Changes to a minibinder against a phage tail assembly chaperone

The target was a phage tail assembly chaperone from Hyphomicrobiales.

Target sequence: MLRWHLEWAERAEWLADLAEEEGAVPAALLARPDLPEHLTFVWDAFWDLSNDRALGFGVVGPIPWSSIDRYAGRVGVSDPEEFERLSRLIRAMDTVWRERMREDMKTAGNP

Starting binder sequence: MSKEEKRFLKIVEEAEEYVESFERLIKEIEENPDSEYAQQLAFLLYVYIKEEIKEFEEIIKNSKDPEIVERAKEMKKIYKEFLKILESN

Backbone model:
């Protein structure tokens, strides 16, 4: 489970909801980092795709290539070079995330 | 300009454009590094910057335009500095 991802997503939604209700934007939302557009896109894709991985029995499975391919098609990434770049970034994030999850499982005493 | 040199130029130009944004984002991480926001942002930047450095290395090795090669070397230097900060967090 991506606990820290869920906590981050909930905080962002809460801040956006507060801005809509109060008619004022909290300072954190007004000072939102100037993210490159494709970084935001890749970030959202990674967390959406993370729902497709296999988890359990001490195993943290990779995001399936077929899931990345299907996602890219649905969001309109049809250029082969753009797809290759997206796929590399998703896989790189997945590698780092899986290594951290495996370490967390060791500290928690998972078999 | 060949298709590959046009790709190299685009990568370098995008990298140059984002330097100020990455400087601000890294400063935000350093201001509150234990926060969940900073940890998630550091994860995103770490992966992205590491992959971009690989692109710069490809450009340095393969581009035939000396200006593009020099710009890629400068971006590699700057992005490696960002990476060192992120690796310490």
């Amino acid at each position: 489970m991506l606990r820290w991802h869920l906590e981050w997503a909930e905080r962002a939604e809460w801040l956006a909801d507060l801005a809509e209700e109060e008619g004022a934007v909290p300072a954190a939302l007004l000072a939102r980092p100037d993210l490159p557009e494709h970084l935001t896109f890749v970030w959202d894709a990674f967390w959406d795709l993370s729902n497709d991985r296999a988890l359990g029995f001490g195993v943290v499975g990779p995001i399936p290539w077929s899931s990345i391919d299907r996602y890219a098609g649905r969001v309109g990434v049809s250029d082969p070079e753009e797809f290759e770049r997206l796929s590399r970034l998703i896989r790189a994030m997945d590698t780092v995330w899986r290594e951290r999850m495996r370490e967390d499982m060791k500290t928690a005493g998972n078999p | 300009m060949s298709k590959e040199e046009k790709r190299f130029l685009k990568i370098v130009e995008e990298a140059e454009e984002y330097v100020e944004s990455f400087e601000r984002l890294i400063k935000e991480i350093e201001e509150n590094p234990d926060s969940e926001y900073a940890q998630q942002l550091a994860f995103l930047l770490y992966v992205y910057i590491k992959e971009e450095i690989k692109e710069f290395e490809e450009i340095i090795k393969n581009s035939k335009d000396p200006e593009i090669v020099e710009r890629a070397k400068e971006m590699k230097k700057i992005y490696k500095e960002f990476l060192k900060i992120l690796e310490s967090n």

All structures and binding effects described here were computed, and none was measured in an experiment.

1. The starting design, the first reference, received E36L + L41I in its second helix, where E36 had grazed target R11 and L41 had grazed target L35. This variant was predicted to bind far better and became the reference. L36 packed against target R11 and L15, and I41 against target P33. Shedding a charge or improving the fit may have helped, but neither change was tested alone.

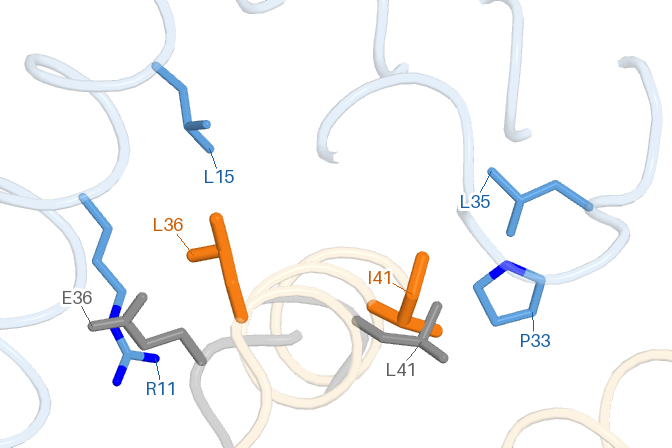
E36L + L41I near target R11, L15, P33 and L35, with old side chains in gray laid onto the new pose, new ones in orange and target residues in blue. Each close-up shows one of several predicted models, with close polar atoms joined by dashes; the text counts only contacts that most of the models share.

2. E28L replaced a first-helix glutamate that had no lasting contact with the target. The modelled interaction got weaker, and the reference stood. L28 reached target L29, but binder L36 left target R11 and L15, and binder Q39 left target W4. The new contact may have come at the expense of better ones.

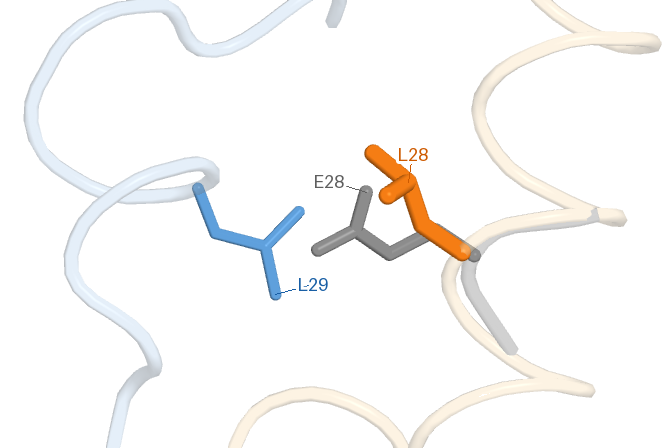
E28L beside target L29, with the old binder laid onto the new pose.

3. R7F changed a first-helix arginine that lay against target E81 and near the like charge of target R88. It was predicted to boost binding and was carried forward. F7 still rested on E81, so the neutral ring probably preserved packing while relieving repulsion.

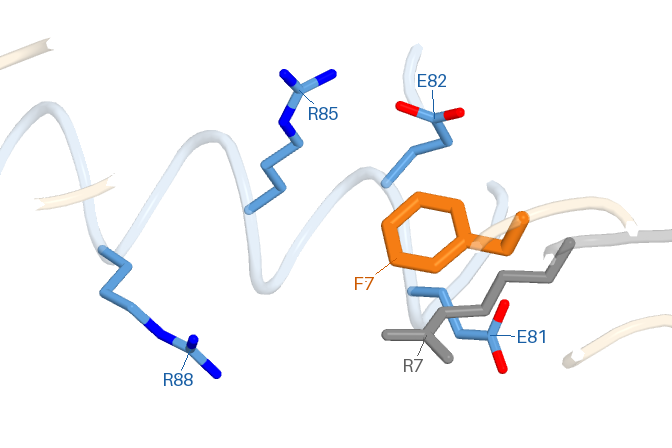
R7F with target E81, E82, R85 and R88.

4. E14Y + Y18W altered the middle of the first helix. E14 had touched target H38 and formed a salt bridge with target R85, while Y18 had lain against target P36, H38 and L39 and hydrogen-bonded to the H38 backbone. The pair was predicted to diminish binding greatly and was dropped. The binder could not be placed reliably, leaving its new contacts unknown. Lost polar bonds or crowding by the larger side chains could have been responsible.

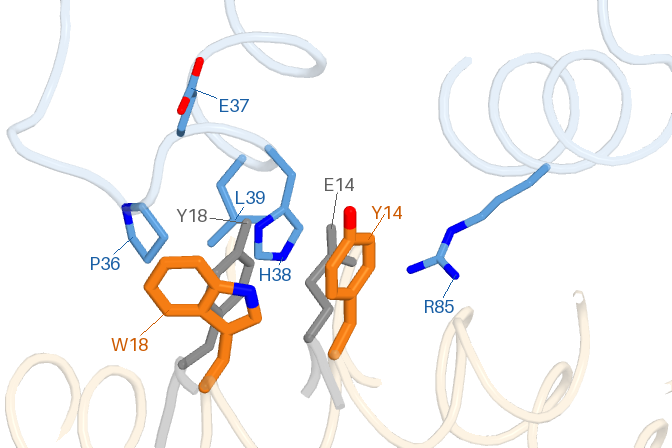
E14Y + Y18W with target P36, H38, L39 and R85.

5. F43S + E51N changed the second helix, where F43 sat among target W4, W43, F46, M93 and V96, and E51 lay against target L89 and A92. The variant was predicted to bind worse and was not kept. The binder shifted, S43 found no stable partner, and N51 retained only L89. A small polar serine probably could not replace a ring in such nonpolar surroundings, although E51N may have contributed.

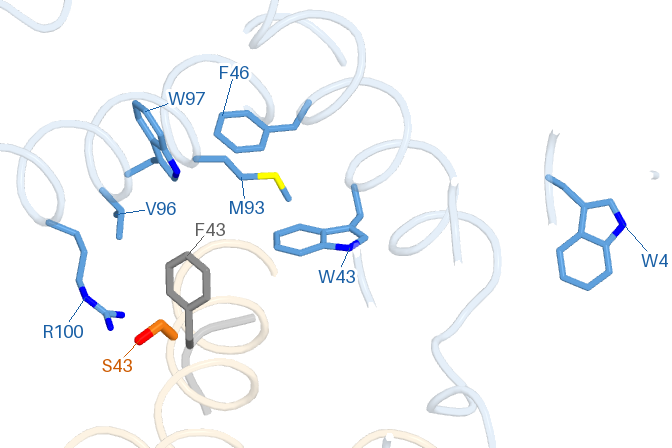
F43S with target W4, W43, F46, M93 and V96.

6. E4K + Y18N replaced a first-helix glutamate that brushed target E81 and the tyrosine lying on target P36, H38 and L39. The modelled interaction weakened, so both changes were discarded. K4 formed a salt bridge with E81, and N18 hydrogen-bonded to H38 but lost the tyrosine's packing. The new polar bonds apparently did not make up for the ring.

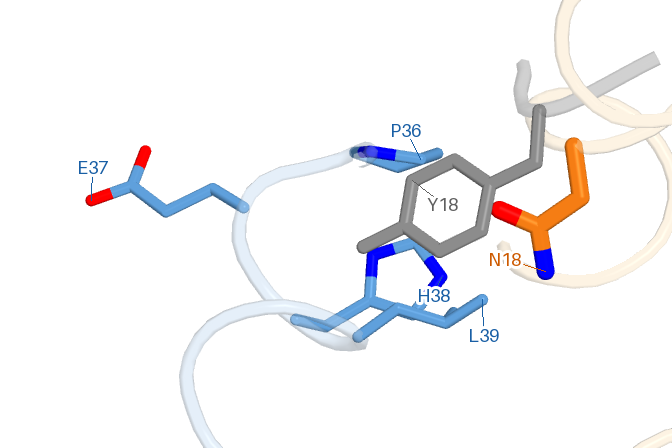
Y18N with target P36, E37, H38 and L39.

7. E14K + E55S removed the salt-bridge partners of target R85 and R88, in the first and second helices respectively. Together they were predicted to diminish binding, and the reference stayed. K14 made no steady contact, S55 only skimmed R85, and binder Y48 lost its hydrogen bond to R85. A lysine was plausibly unwelcome near these arginines, though its effect was not isolated.

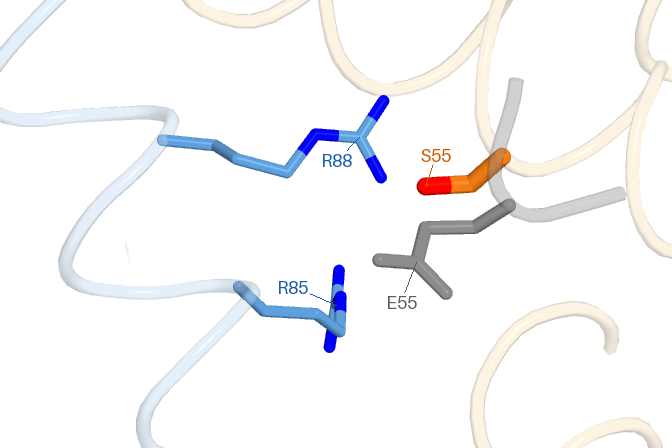
E55S with target R85 and R88.

8. Y48V + L86E involved the second and third helices. Y48 had hydrogen-bonded to target H38 and R85 and packed against target H38, L39 and L89, whereas L86 had only grazed target L2. The variant was predicted to bind far worse and was set aside. V48 kept only L39, E86 had no lasting contact, and the binder moved, with its Y18 losing the bond to the H38 backbone. Valine probably lacked both the reach and the hydroxyl that this site favored.

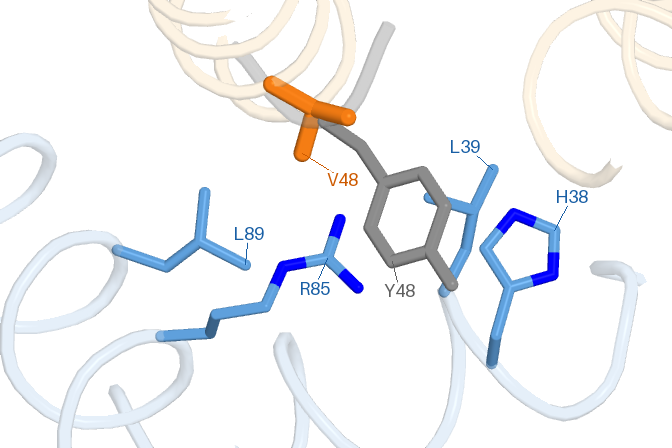
Y48V with target H38, L39, R85 and L89.

9. Y37R + E55L changed two second-helix residues: Y37 had rested on target R32, and E55 had paired with target R88. The modelled interaction got stronger, making this variant the reference. R37 lightly touched target L29 and D34, while binder L55 and I11 both packed against target R85. Covering the hydrocarbon part of R85, or bringing a positive charge near D34, may have outweighed the lost salt bridge; the two changes were not separated.

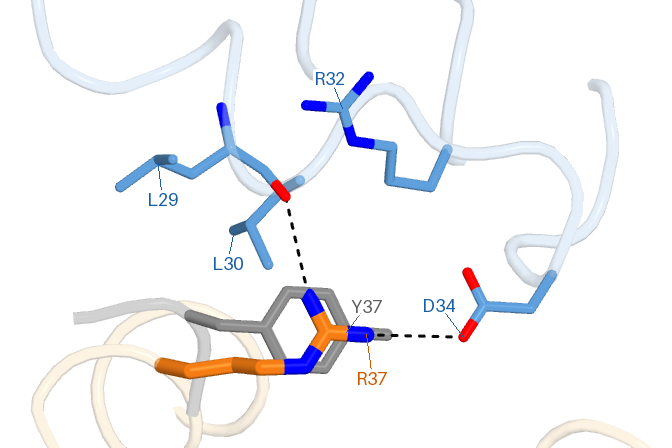
Y37R with target L29, L30, R32 and D34.

10. L45F enlarged a second-helix residue that scarcely reached target L39. It was predicted to diminish binding sharply and was rejected. F45 made the same marginal contact, but binder L36 lost target W14 and binder F43 lost target W43. The ring may have disturbed the binder's own packing and hence the seating of the helix.

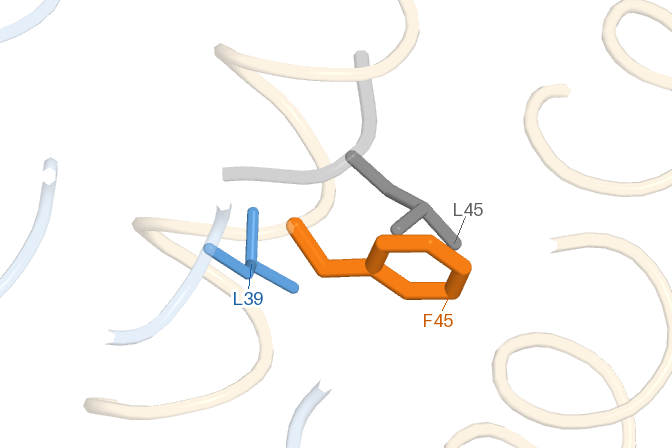
L45F beside target L39.

11. Y48N, made alone, replaced the tyrosine that bonded to target H38 and R85 and lay against target L39 and L89. The modelled interaction became much weaker, and Y48 was retained. N48 still touched both leucines but made neither hydrogen bond, and binder Y18 lost its hold on L39 and the H38 backbone. The long aromatic side chain seemed to support its neighbor as well as reach its own partners.

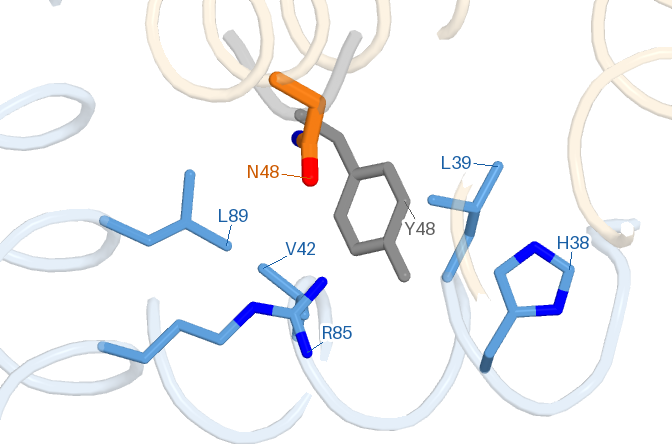
Y48N with target H38, L39, V42, R85 and L89.

12. E28N neutralized a glutamate that, in this reference, lay near the like charge of target D34. Predicted binding was about the same, and the change was not adopted. N28 had no persistent contact, while the binder shifted and its R24 formed a salt bridge with D34. The contacts did not explain why this brought no gain.

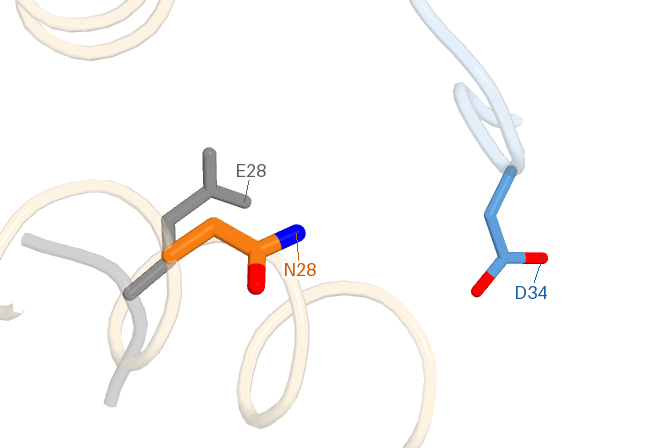
E28N beside target D34.

13. K3S + F43L replaced a first-helix lysine paired with target D79 and the ring surrounded by target W4, W43, F46, M93, V96 and W97. The variant was predicted to bind worse, leaving the reference in place. S3 lost the salt bridge, and L43 merely brushed V96. Nonpolar character alone may have been insufficient at position 43, although the missing charge pair could also have mattered.

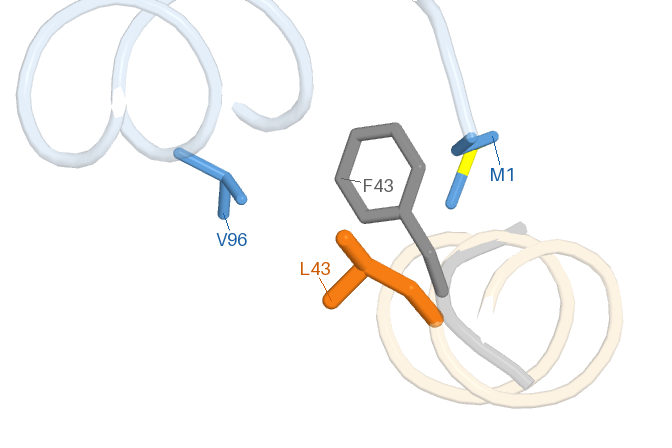
F43L with target M1 and V96, the old binder laid onto the new pose.

14. F43Y + Y48L added a hydroxyl to the ring in the target's aromatic cluster and replaced the tyrosine bonded to target H38 and R85. The modelled interaction got far weaker, and neither change was kept. No dependable pose emerged. The earlier result with Y48N suggested that losing Y48 could have sufficed, so the effect of F43Y remained uncertain.

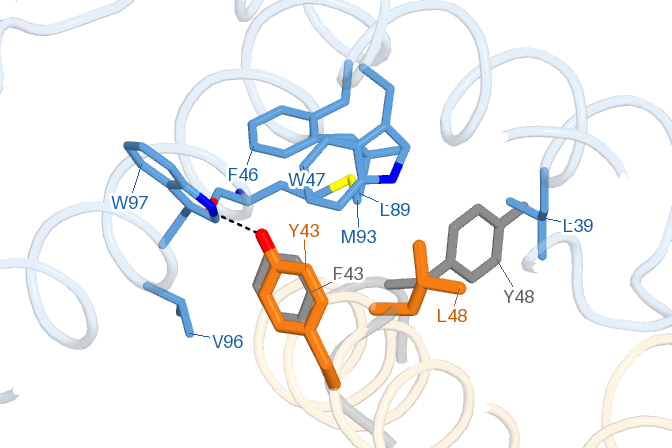
F43Y + Y48L with target L39, F46, L89, M93, V96 and W97.

15. E30Q + I41L changed residues in the first and second helices, neither in steady contact with the target in this reference. The variant was predicted to bind about equally well, and the reference was kept. Q30 remained uninvolved, and the restored L41 grazed target L35. This suggested that the first variant had owed more to position 36 than to position 41.

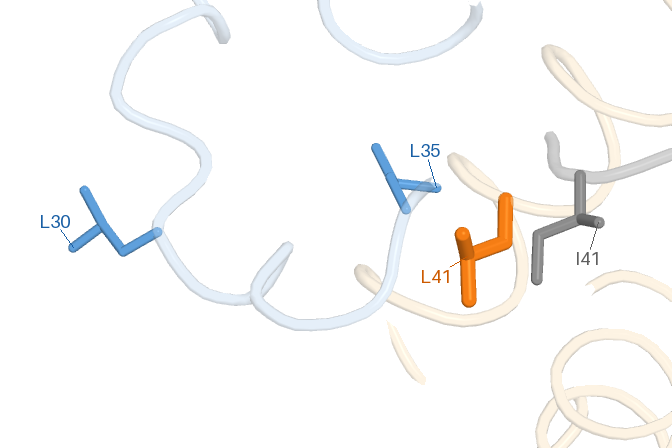
I41L with target L30 and L35.

16. L36K put a charge where leucine had packed against target R11 and W14. The modelled interaction was essentially unchanged, and L36 stayed. K36 still lay on W14, and binder E28 gained a salt bridge with target R32. The hydrocarbon stem of lysine may have stood in for leucine.

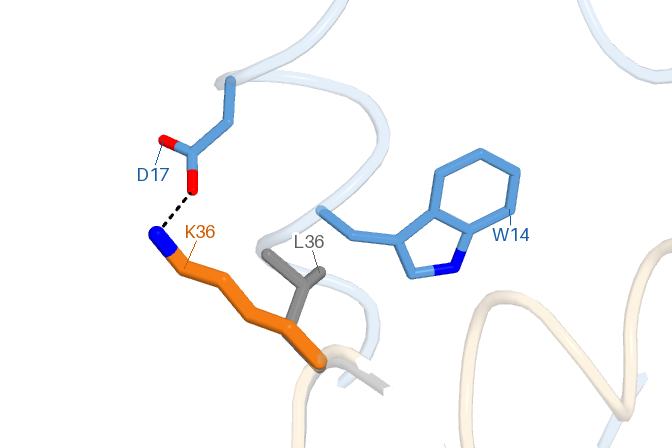
L36K with target W14 and D17, the old binder laid onto the new pose.

17. D34K + Y48V reversed a binder loop charge near target E7 and replaced the tyrosine contacting target H38, L39, R85 and L89. The combination was predicted to bind much worse and was dropped. K34 found no regular partner and V48 held only L39, while binder F7, I11 and Y18 also lost contacts. As before, removing Y48 probably loosened the first helix's hold on the target.

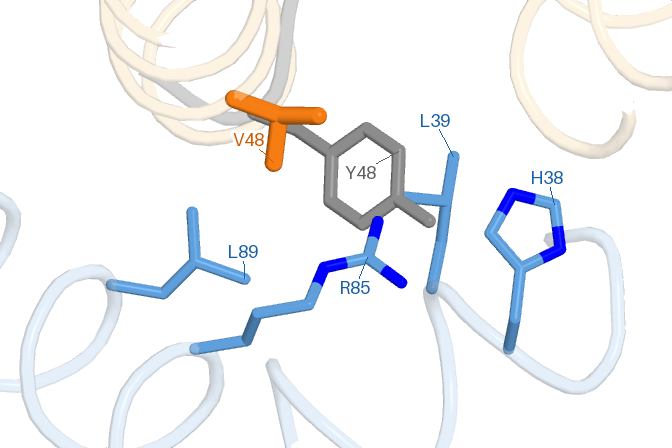
Y48V with target H38, L39, R85 and L89.

18. Y18H exchanged the tyrosine on target P36, H38 and L39 for another aromatic residue. This single change was predicted to diminish binding severely and was not carried forward. H18 touched only H38, without the backbone hydrogen bond, and binder I11 and Y48 lost their interactions with target R85. Histidine was probably too short to cover the patch and reach the backbone.

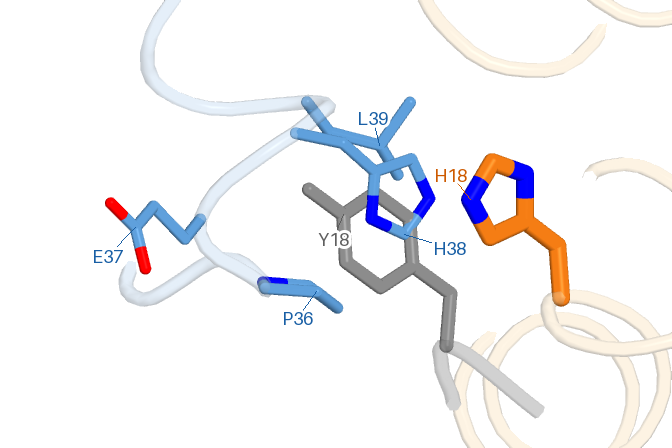
Y18H with target P36, E37, H38 and L39.

19. E4R + L36A reversed a charge near target E81 and shortened the leucine resting on target R11 and W14. Predicted binding hardly changed, so the reference remained. R4 formed a salt bridge with E81 and A36 lost its packing, while binder F7 reached target R85 and the backbone of binder D34 hydrogen-bonded to R11. Gains and losses may have cancelled, or both positions may have mattered little.

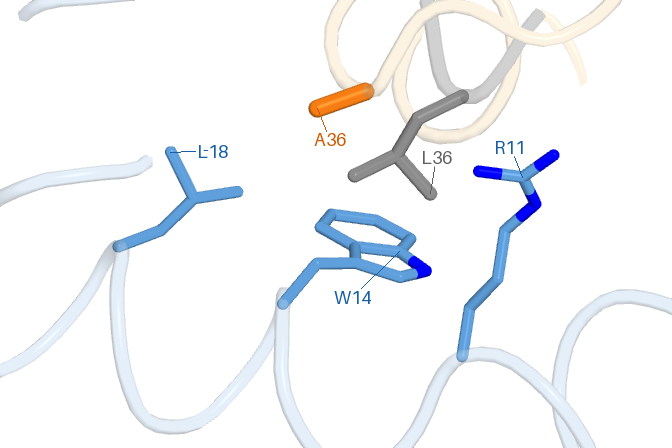
L36A with target R11, W14 and L18.

The best design was variant 9, which carried R7F + E36L + Y37R + L41I + E55L. It was predicted to bind far better than the starting design, with a confidently modelled interface.

Final binder sequence: MSKEEKFFLKIVEEAEEYVESFERLIKEIEENPDSLRAQQIAFLLYVYIKEEIKLFEEIIKNSKDPEIVERAKEMKKIYKEFLKILESN

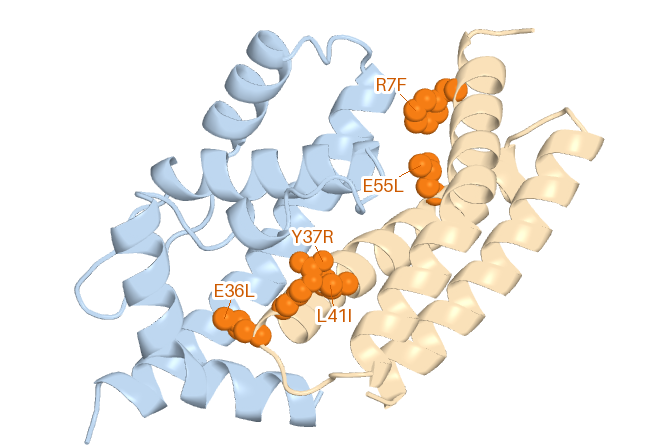
The whole final complex, with the target in pale blue, the binder in pale orange and side chains that differ from the start as orange spheres.

The predictions favored an aromatic core on the binder. Tyrosines at positions 18 and 48 combined packing around target H38 and L39 with hydrogen bonds, and a single replacement of either was very costly. Binder F43 filled the nonpolar cluster around target W43, F46 and M93, flanked by binder L44 and V47, although the evidence for F43 came only from paired changes and those neighbors were never varied.

Around that core, the favored design met target R85 and R88 with acidic side chains at positions 14, 51, 52 and 58, and with nonpolar ones at 11 and 55. Phenylalanine was preferred to arginine at position 7, and arginine at 37 was favored together with leucine at 55. Position 36 accepted leucine, lysine or, alongside E4R, alanine, suggesting that avoiding glutamate there mattered most. The predictions argued against replacing the core rings, placing phenylalanine at 45 or leucine at 28, and trading central packing for a salt bridge at the edge.